# Antibody variants against an MmcQ/YjbR family protein

A tyrosine on a strand was the landmark of this site on an MmcQ/YjbR family DNA-binding protein from the Sinorhizobium/Ensifer group. Around it lay small hydrophobic residues, glycine-containing loops and several acidic side chains. The binder was an antibody Fv, numbered sequentially along each chain shown.

Target sequence: MLTEELEKLALSLPGTQENAHFGTRDFRVGKRIFMSLPEAGRVVFKFTRDQQRMLLEMEPGVCAAVPGGWGDRGWTSLYFVGADEELIRQSMETAWRNVAPKNLVRKNGRH

Starting design: VH: QVQLVQSGAEVKKPGASVKVSCKAFGYTFTKHVIHWVRQAPGQGLEWVGWISPVDGETNYAQKFQGRVTMTRDTSISTAYMELSRLRSDDTAVYYCARQWRNRNDLDIWGQGTMVTVSS VL: DIQMTQSPSSVSASVGDRVTIACRASESLDGIVNWYQQRPGKAPQLLIYAASILQSGVPSRFSGSGSGTDFTLTINSLQPEDFATYYCQQYQGVTLTFGGGTKLEIK

The two are predicted to dock like this:
Amino acid sequence: MLTEELEKLALSLPGTQENAHFGTRDFRVGKRIFMSLPEAGRVVFKFTRDQQRMLLEMEPGVCAAVPGGWGDRGWTSLYFVGADEELIRQSMETAWRNVAPKNLVRKNGRH
Amino acid sequence: QVQLVQSGAEVKKPGASVKVSCKAFGYTFTKHVIHWVRQAPGQGLEWVGWISPVDGETNYAQKFQGRVTMTRDTSISTAYMELSRLRSDDTAVYYCARQWRNRNDLDIWGQGTMVTVSS
Amino acid sequence: DIQMTQSPSSVSASVGDRVTIACRASESLDGIVNWYQQRPGKAPQLLIYAASILQSGVPSRFSGSGSGTDFTLTINSLQPEDFATYYCQQYQGVTLTFGGGTKLEIK
Repeated sequence: MLTEELEKLALSLPGTQENAHFGTRDFRVGKRIFMSLPEAGRVVFKFTRDQQRMLLEMEPGVCAAVPGGWGDRGWTSLYFVGADEELIRQSMETAWRNVAPKNLVRKNGRH
Repeated sequence: QVQLVQSGAEVKKPGASVKVSCKAFGYTFTKHVIHWVRQAPGQGLEWVGWISPVDGETNYAQKFQGRVTMTRDTSISTAYMELSRLRSDDTAVYYCARQWRNRNDLDIWGQGTMVTVSS
Repeated sequence: DIQMTQSPSSVSASVGDRVTIACRASESLDGIVNWYQQRPGKAPQLLIYAASILQSGVPSRFSGSGSGTDFTLTINSLQPEDFATYYCQQYQGVTLTFGGGTKLEIK
């Protein structure tokens, strides 16, 4: 998946906005960050610890916990060059659901 | 069987170009990224770059930026690496290798193509 | 850029020995490290991916471990066919980096 496609997918999620901070791009809903783009080819998602553990067991070849305390809180890297688009989509939607307002989650959950 | 088959050995003079081919068999060519890795005689592995066959997206190691071009022909499941302005220290075996889907390891390697650059 | 340092650069050992090869990244990263074996005159072959998962067909005497910046490949009960050069590799965003290699020689 190209970086532009990943960005477009993120912005398609209800209430999602990109922040214009210098250095590290992030994506927010309800002013809460659910993903960031720290470098080319890598995306970081906000997961729960259980979601992180499950993803690392399923896809240890392209996913890893962020080093240190952020990883301990569920922030998880995905290397998206060569990864399945469905893996990227599902991971992104999961991260979005973790931080989105409940009314937006109910509407998106109907899909 | 799943395999990558590369073109034959090449002998070139300094300043010339070389184009190495890598034909994929036994899997869906467009589903997997292809990497190029070289190895000078008696030396270690050096990553050159990758190409995504589905869209032709590429990324090159900084050392080769401006001298390497990677292309593919999806109709014949073949990836190419062209290295220009050859010098004697480009003498190496050049490998193509497949990146496994949803992993970042190189699980299948071509047999290698010896490129010799001598005056 | 991240550098991958392997040690030792070479090791001599006997059949039946336990051998450990180390790989160190210059920065603390995600810890996705892969290991390859290259026999003389042959292309490299994948041994271990994601630091510790054996590729299909790889003997169980091979194992990998580590996290952060420090990773190891261990060969329990060295066999004659294990005489080869071993490389670690990390994927950083859109780039790959190989370690310098460890040549395993049989005494």

At the start, CDR-H3 reached the target loops around G61 and D84, while CDR-H2 lay against target L2 and V81. The light-chain loops covered target Y79, A40 and the stretch from P60 to A64.

Every structure and binding outcome here was computed, and none was measured. Each variant was made from the best design so far, called the template, and compared with it.

## 1. Heavy-chain E57->R

Heavy-chain E57 in CDR-H2 rested against target L2. When E57->R was introduced, the predicted verdict for binding was severe impairment, and the template stayed. The variant could not be placed reliably on the target. Arginine reversed the charge and lengthened the side chain, but a contact with leucine did not reveal which mattered.

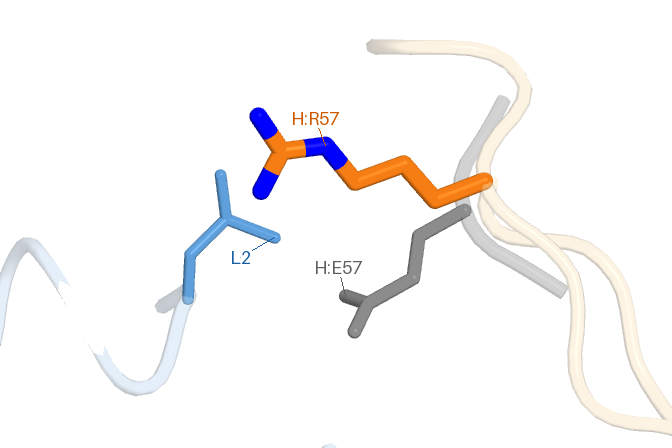
Heavy-chain E57->R overlaid on the template's pose near target L2, with the old side chain gray, the new one orange and the target blue. The close-ups each come from a single predicted structure, whose polar contacts are dashed; the description keeps to bonds found in a majority of the models.

## 2. Heavy-chain N104->V and light-chain L29->N

Heavy-chain N104 in CDR-H3 shared a backbone-to-backbone hydrogen bond with target G61, and light-chain L29 in CDR-L1 grazed target P67. Introducing N104->V and L29->N left predicted binding about the same, and neither was kept.

Valine preserved the backbone bond and met target Y79, the new asparagine still grazed P67, and light-chain I32 lost its contact with G61. A bond between backbones needs no particular side chain, which may have explained the tolerance for valine.

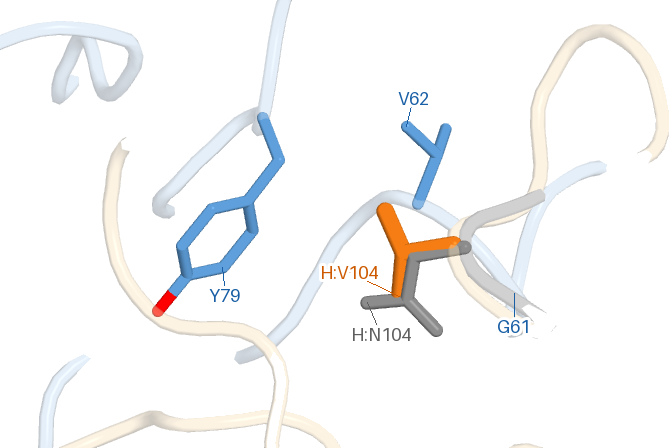
Heavy-chain N104->V with target G61, V62 and Y79.

## 3. Heavy-chain N102->Y

Heavy-chain N102 in CDR-H3 sat against target E59, A83 and D84. It hydrogen-bonded to both the side chain and backbone of D84, and its own backbone paired with that of target G82. N102->Y in the binder greatly weakened predicted binding and was dropped. No dependable complex emerged. A bulky ring probably could not reproduce the close hydrogen bonding of a compact amide.

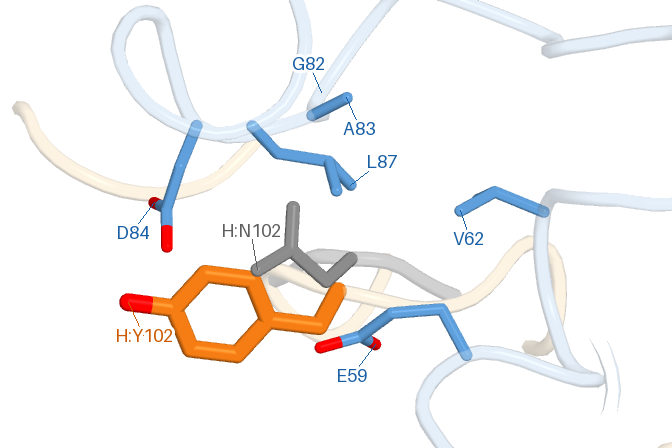
Heavy-chain N102->Y overlaid on the template's pose, with target E59, V62, G82, A83, D84 and L87.

## 4. Light-chain V94->M

Light-chain V94 in CDR-L3 leaned on target A40. The effect of V94->M on predicted binding, judged against the template, was a large reduction, so valine stayed. The variant's position on the target was uncertain. Methionine is also hydrophobic but reaches farther, and the space beside this loop may have been too shallow for it.

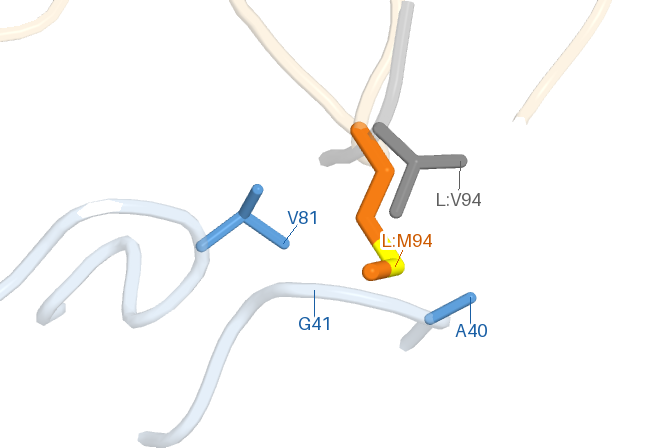
Light-chain V94->M overlaid on the template's pose, with target A40, G41 and V81.

## 5. Light-chain L29->S and Q92->R

Light-chain L29 only brushed target P67, as light-chain Q92 in CDR-L3 did target E39 and Y79. With L29->S and Q92->R introduced, the predicted verdict was improved binding, and this variant became the template.

Arginine formed a salt bridge with E39, despite coming close to the like charge of target R42. Serine remained marginal at P67, while light-chain D30 and I32 lost packing against target Y79 and A64, respectively. The salt bridge was a plausible source of the gain, but neither change was tested alone.

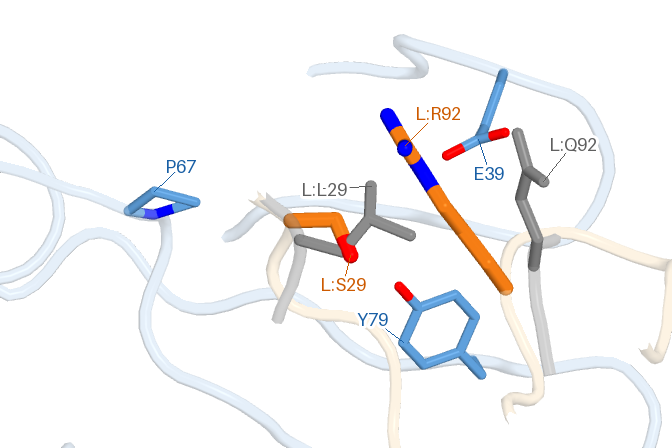
Light-chain Q92->R and L29->S with target E39, P67 and Y79.

## 6. Light-chain G93->M

Light-chain G93 in CDR-L3 lay just within reach of target E39, A40, G41 and Y79. Introducing G93->M sharply lowered predicted binding, and the change was discarded. No trustworthy arrangement of the complex was found. Glycine fits tight spaces and allows unusual backbone angles, and methionine may have cost the loop either advantage.

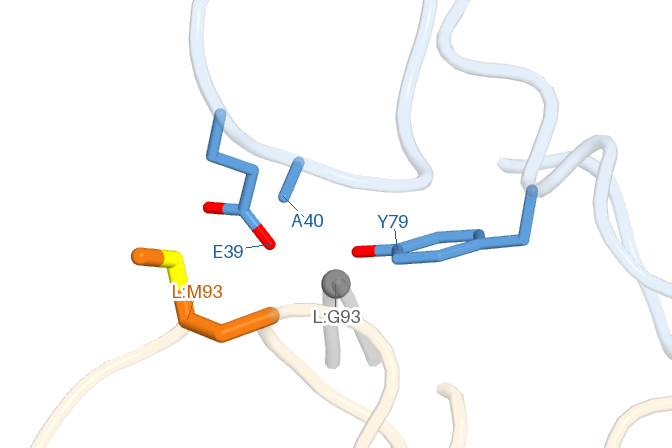
Light-chain G93->M with target E39, A40 and Y79.

## 7. Heavy-chain N102->K and light-chain G93->K

Heavy-chain N102 touched target E59 and hydrogen-bonded to G82 and D84, while light-chain G93 skimmed target Y79 and the E39 loop. Together, N102->K and G93->K greatly weakened predicted binding, and the template stood.

The variant had no reliable bound position. Both lysines were introduced near acidic target residues, so local fit probably outweighed charge attraction. The loss could not be apportioned, although each position had already fared badly with another large residue.

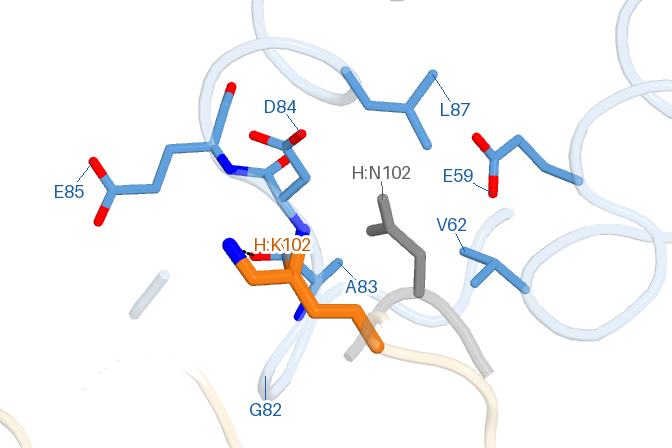
Heavy-chain N102->K with target E59, V62, G82, A83, D84, E85 and L87.

## 8. Light-chain V94->I

Light-chain V94 still rested on target A40. Judged against the template, the effect of V94->I was a reduction in predicted binding, and valine was retained. Isoleucine kept the A40 contact, so the contacts did not explain the loss. Alongside the larger penalty for methionine, the result suggested little room for even one extra carbon.

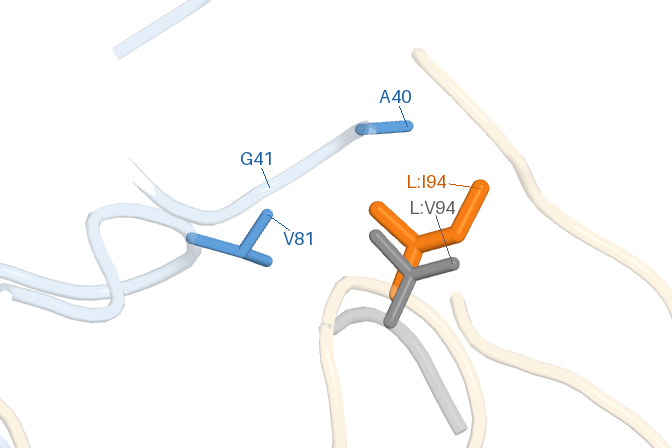
Light-chain V94->I with target A40, G41 and V81.

## 9. Heavy-chain R101->G

Heavy-chain R101 in CDR-H3 lay against target D84 and formed a salt bridge with it. Once R101->G was introduced, the computed verdict for binding was severe impairment, and the change was rejected. The complex could not be modelled with confidence. Removing the side chain eliminated the charge pair and may also have loosened the loop that presented heavy-chain N102.

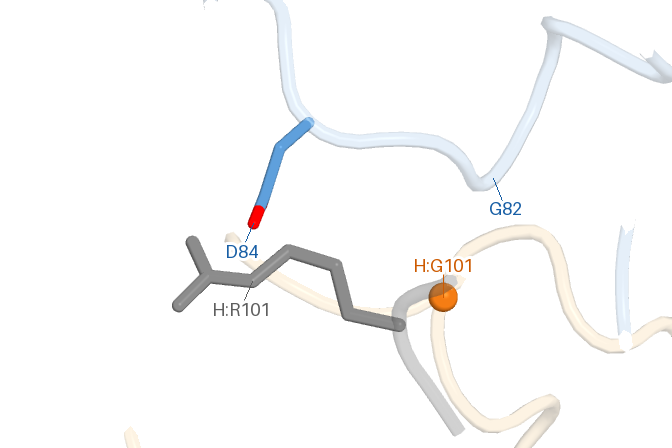
Heavy-chain R101->G overlaid on the template's pose, with target G82 and D84.

## 10. Light-chain Y91->V and R92->W

In this template, light-chain Y91 made only glancing contact with target Y79 and V81, while light-chain R92 paired with target E39 near R42. Introducing Y91->V and R92->W lowered predicted binding steeply, and neither was carried forward.

Valine settled against Y79, but tryptophan scarcely reached E39. Losing the salt bridge was a likely contributor, though its cost could not be separated from that of removing the binder's tyrosine ring.

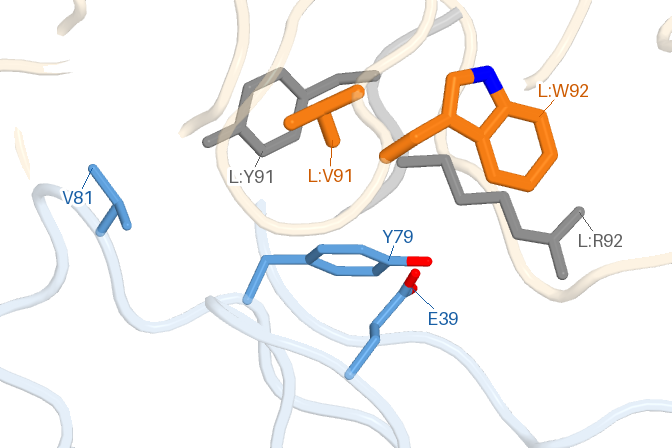
Light-chain R92->W and Y91->V with target E39, Y79 and V81.

## 11. Light-chain I32->L

Light-chain I32 in CDR-L1 nestled among target G61, V62 and Y79. I32->L in the binder greatly weakened modelled binding, so isoleucine stayed. No convincing pose was obtained. The two residues are the same size but branch at different carbons, which suggested that this patch depended on shape as well as hydrophobicity.

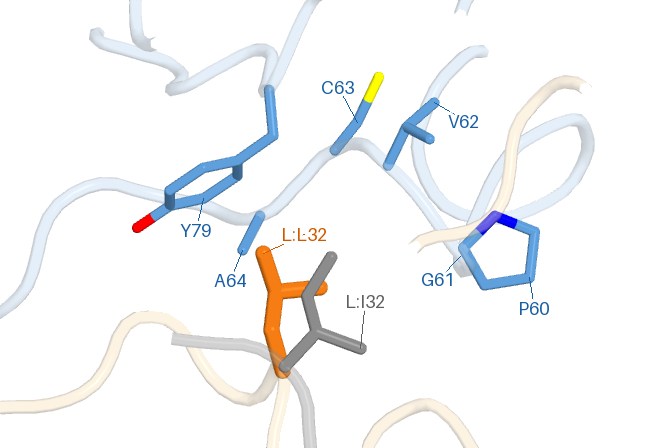
Light-chain I32->L with target P60, G61, V62, C63, A64 and Y79.

## 12. Heavy-chain N104->I

Heavy-chain N104 held target G61 through their shared backbone hydrogen bond. The effect of N104->I on predicted binding was roughly neutral, and the template was unchanged. The bond survived, light-chain I32 gained contact with target C63, and heavy-chain N102 lost contact with target E59. As with valine, a purely hydrophobic side chain seemed acceptable here but offered no clear advantage.

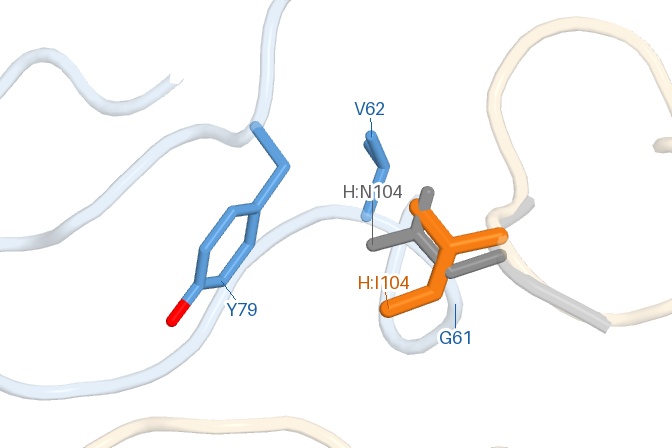
Heavy-chain N104->I with target G61, V62 and Y79.

## 13. Heavy-chain N104->T

Heavy-chain N104 again began with only its backbone bond to target G61. When N104->T was introduced, the predicted verdict for binding was a large improvement, and the variant became the template.

Threonine kept that bond and added a side-chain hydrogen bond to the G61 backbone. Light-chain D30 gained packing against target S77, and light-chain I32 traded target G61 for C63. Threonine branches like valine and isoleucine but carries a hydroxyl, which probably reached the target backbone at a geometry that asparagine's longer side chain could not match.

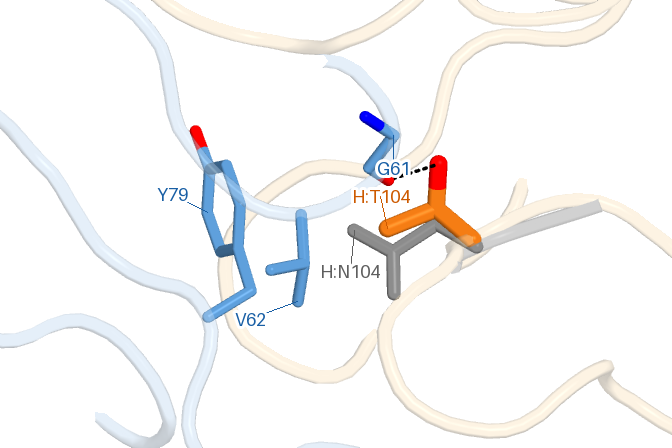
Heavy-chain N104->T with target G61, V62 and Y79.

## 14. Light-chain D30->F and R92->H

Light-chain D30 in CDR-L1 now formed a salt bridge with target R42, hydrogen-bonded to S77 and Y79, and touched P67, though it sat near acidic E39. Light-chain R92 paired with E39 and lay against Y79. Introducing D30->F and R92->H sharply lowered predicted binding, and both were dropped.

Phenylalanine touched R42 and P67 without the polar bonds, and histidine made a hydrogen bond to E39 in place of the salt bridge. Light-chain G31 and Y91 lost their holds on Y79, while light-chain I32 gained target A64. Disruption of the polar network probably caused the loss, with each change's share unknown.

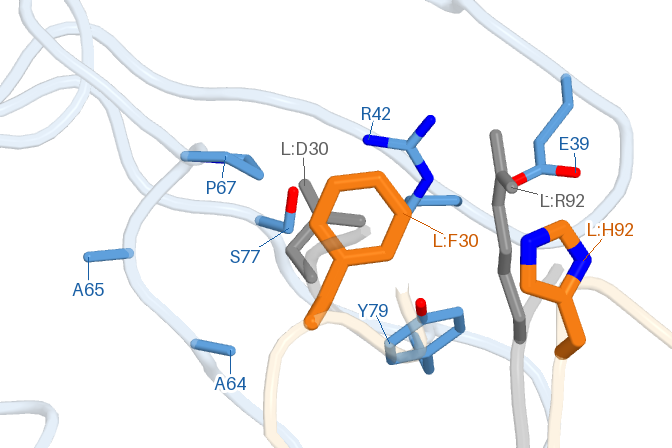
Light-chain D30->F and R92->H with target E39, R42, A64, A65, P67, S77 and Y79.

## 15. Light-chain R92->W

Light-chain R92, with its salt bridge to target E39 and its contact with Y79, was next changed alone. R92->W in the binder greatly weakened predicted binding, and arginine remained. Tryptophan lay against both target residues and even hydrogen-bonded to E39. Those neutral contacts apparently could not replace a charge pair, although the ring's bulk may also have counted.

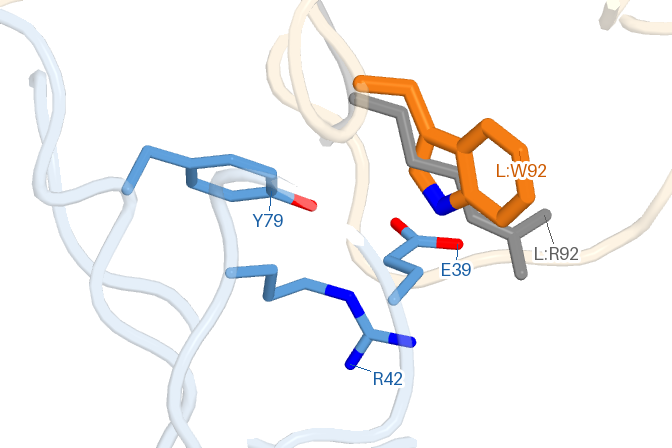
Light-chain R92->W with target E39, R42 and Y79.

## 16. Light-chain G93->T

Light-chain G93 still made only faint contact with target E39, A40, G41 and Y79. Against the template, the effect of G93->T was a large reduction in predicted binding, so glycine was kept.

Threonine merely grazed E39 and A40. Meanwhile, light-chain D30 lost its packing against target R42 and S77 and its backbone hydrogen bond to Y79. Even a modest side chain here seemed to disturb the seating of neighboring CDR-L1.

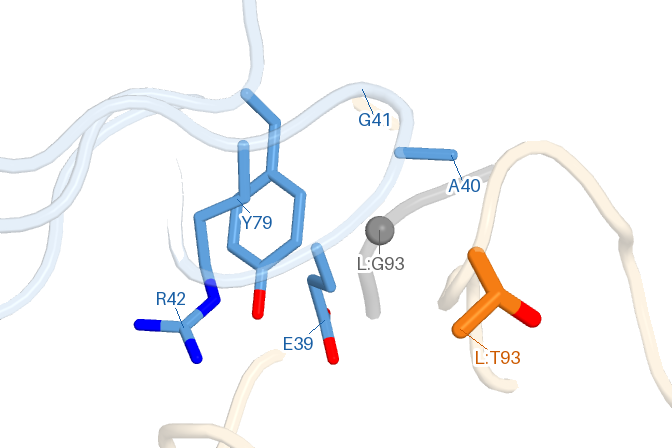
Light-chain G93->T with target E39, A40, G41, R42 and Y79.

## 17. Heavy-chain V54->K

Heavy-chain V54 in CDR-H2 had no consistent contact with the target. With V54->K introduced, the predicted verdict was improved binding, and the change was kept. Lysine formed a salt bridge with target E85, on a helix. Its length and charge probably let it reach an acidic partner that valine could not engage.

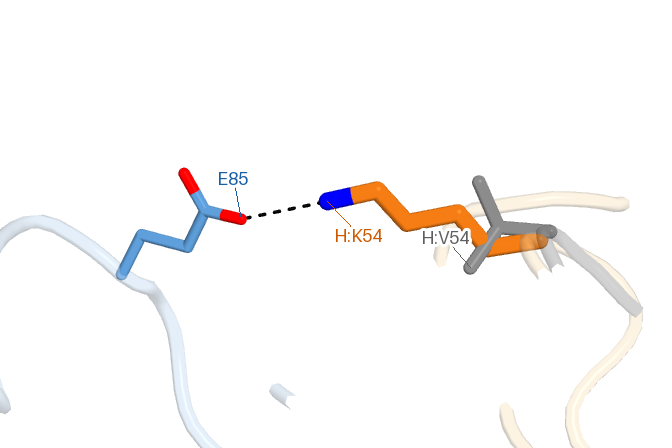
Heavy-chain V54->K with target E85.

## The resulting design and the target's preferences

The best design overall was variant 17, which carried heavy-chain V54->K and N104->T with light-chain L29->S and Q92->R. Its predicted binding was far better than that of the start, and its interface was modelled with confidence.

Final design: VH: QVQLVQSGAEVKKPGASVKVSCKAFGYTFTKHVIHWVRQAPGQGLEWVGWISPKDGETNYAQKFQGRVTMTRDTSISTAYMELSRLRSDDTAVYYCARQWRNRTDLDIWGQGTMVTVSS VL: DIQMTQSPSSVSASVGDRVTIACRASESSDGIVNWYQQRPGKAPQLLIYAASILQSGVPSRFSGSGSGTDFTLTINSLQPEDFATYYCQQYRGVTLTFGGGTKLEIK

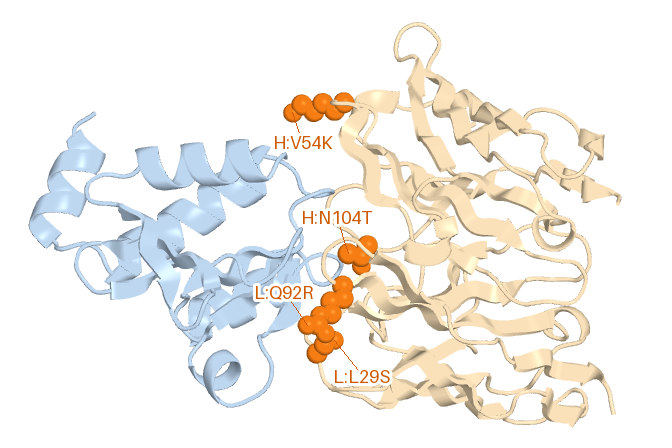
The whole final complex, with the target pale blue, the binder pale orange and the side chains that differ from the start as orange spheres.

The predictions favored positive side chains placed to meet the target's acids: heavy-chain R101 at D84, heavy-chain K54 at E85 and light-chain R92 at E39. Against the target's loop backbones, they favored compact hydrogen-bonding residues, with heavy-chain N102 at G82 and D84 and heavy-chain T104 at G61. Hydrophobic residues at heavy-chain position 104 only matched the original asparagine.

Around target Y79, the favored arrangement combined the branched shape of light-chain I32 with the polar bonds of light-chain D30 and the ring of light-chain Y91, though the last two were never changed alone. Beside target A40, the predictions preferred light-chain G93 and V94 to every larger replacement tried.

They argued against enlarging those two residues, putting tyrosine or probably lysine at heavy-chain position 102, swapping light-chain I32 for leucine, or giving up the arginine salt bridges. Nor did they favor positive charge everywhere, as heavy-chain E57->R showed. Added charge appeared to help only where it had both an acidic partner and room to reach it.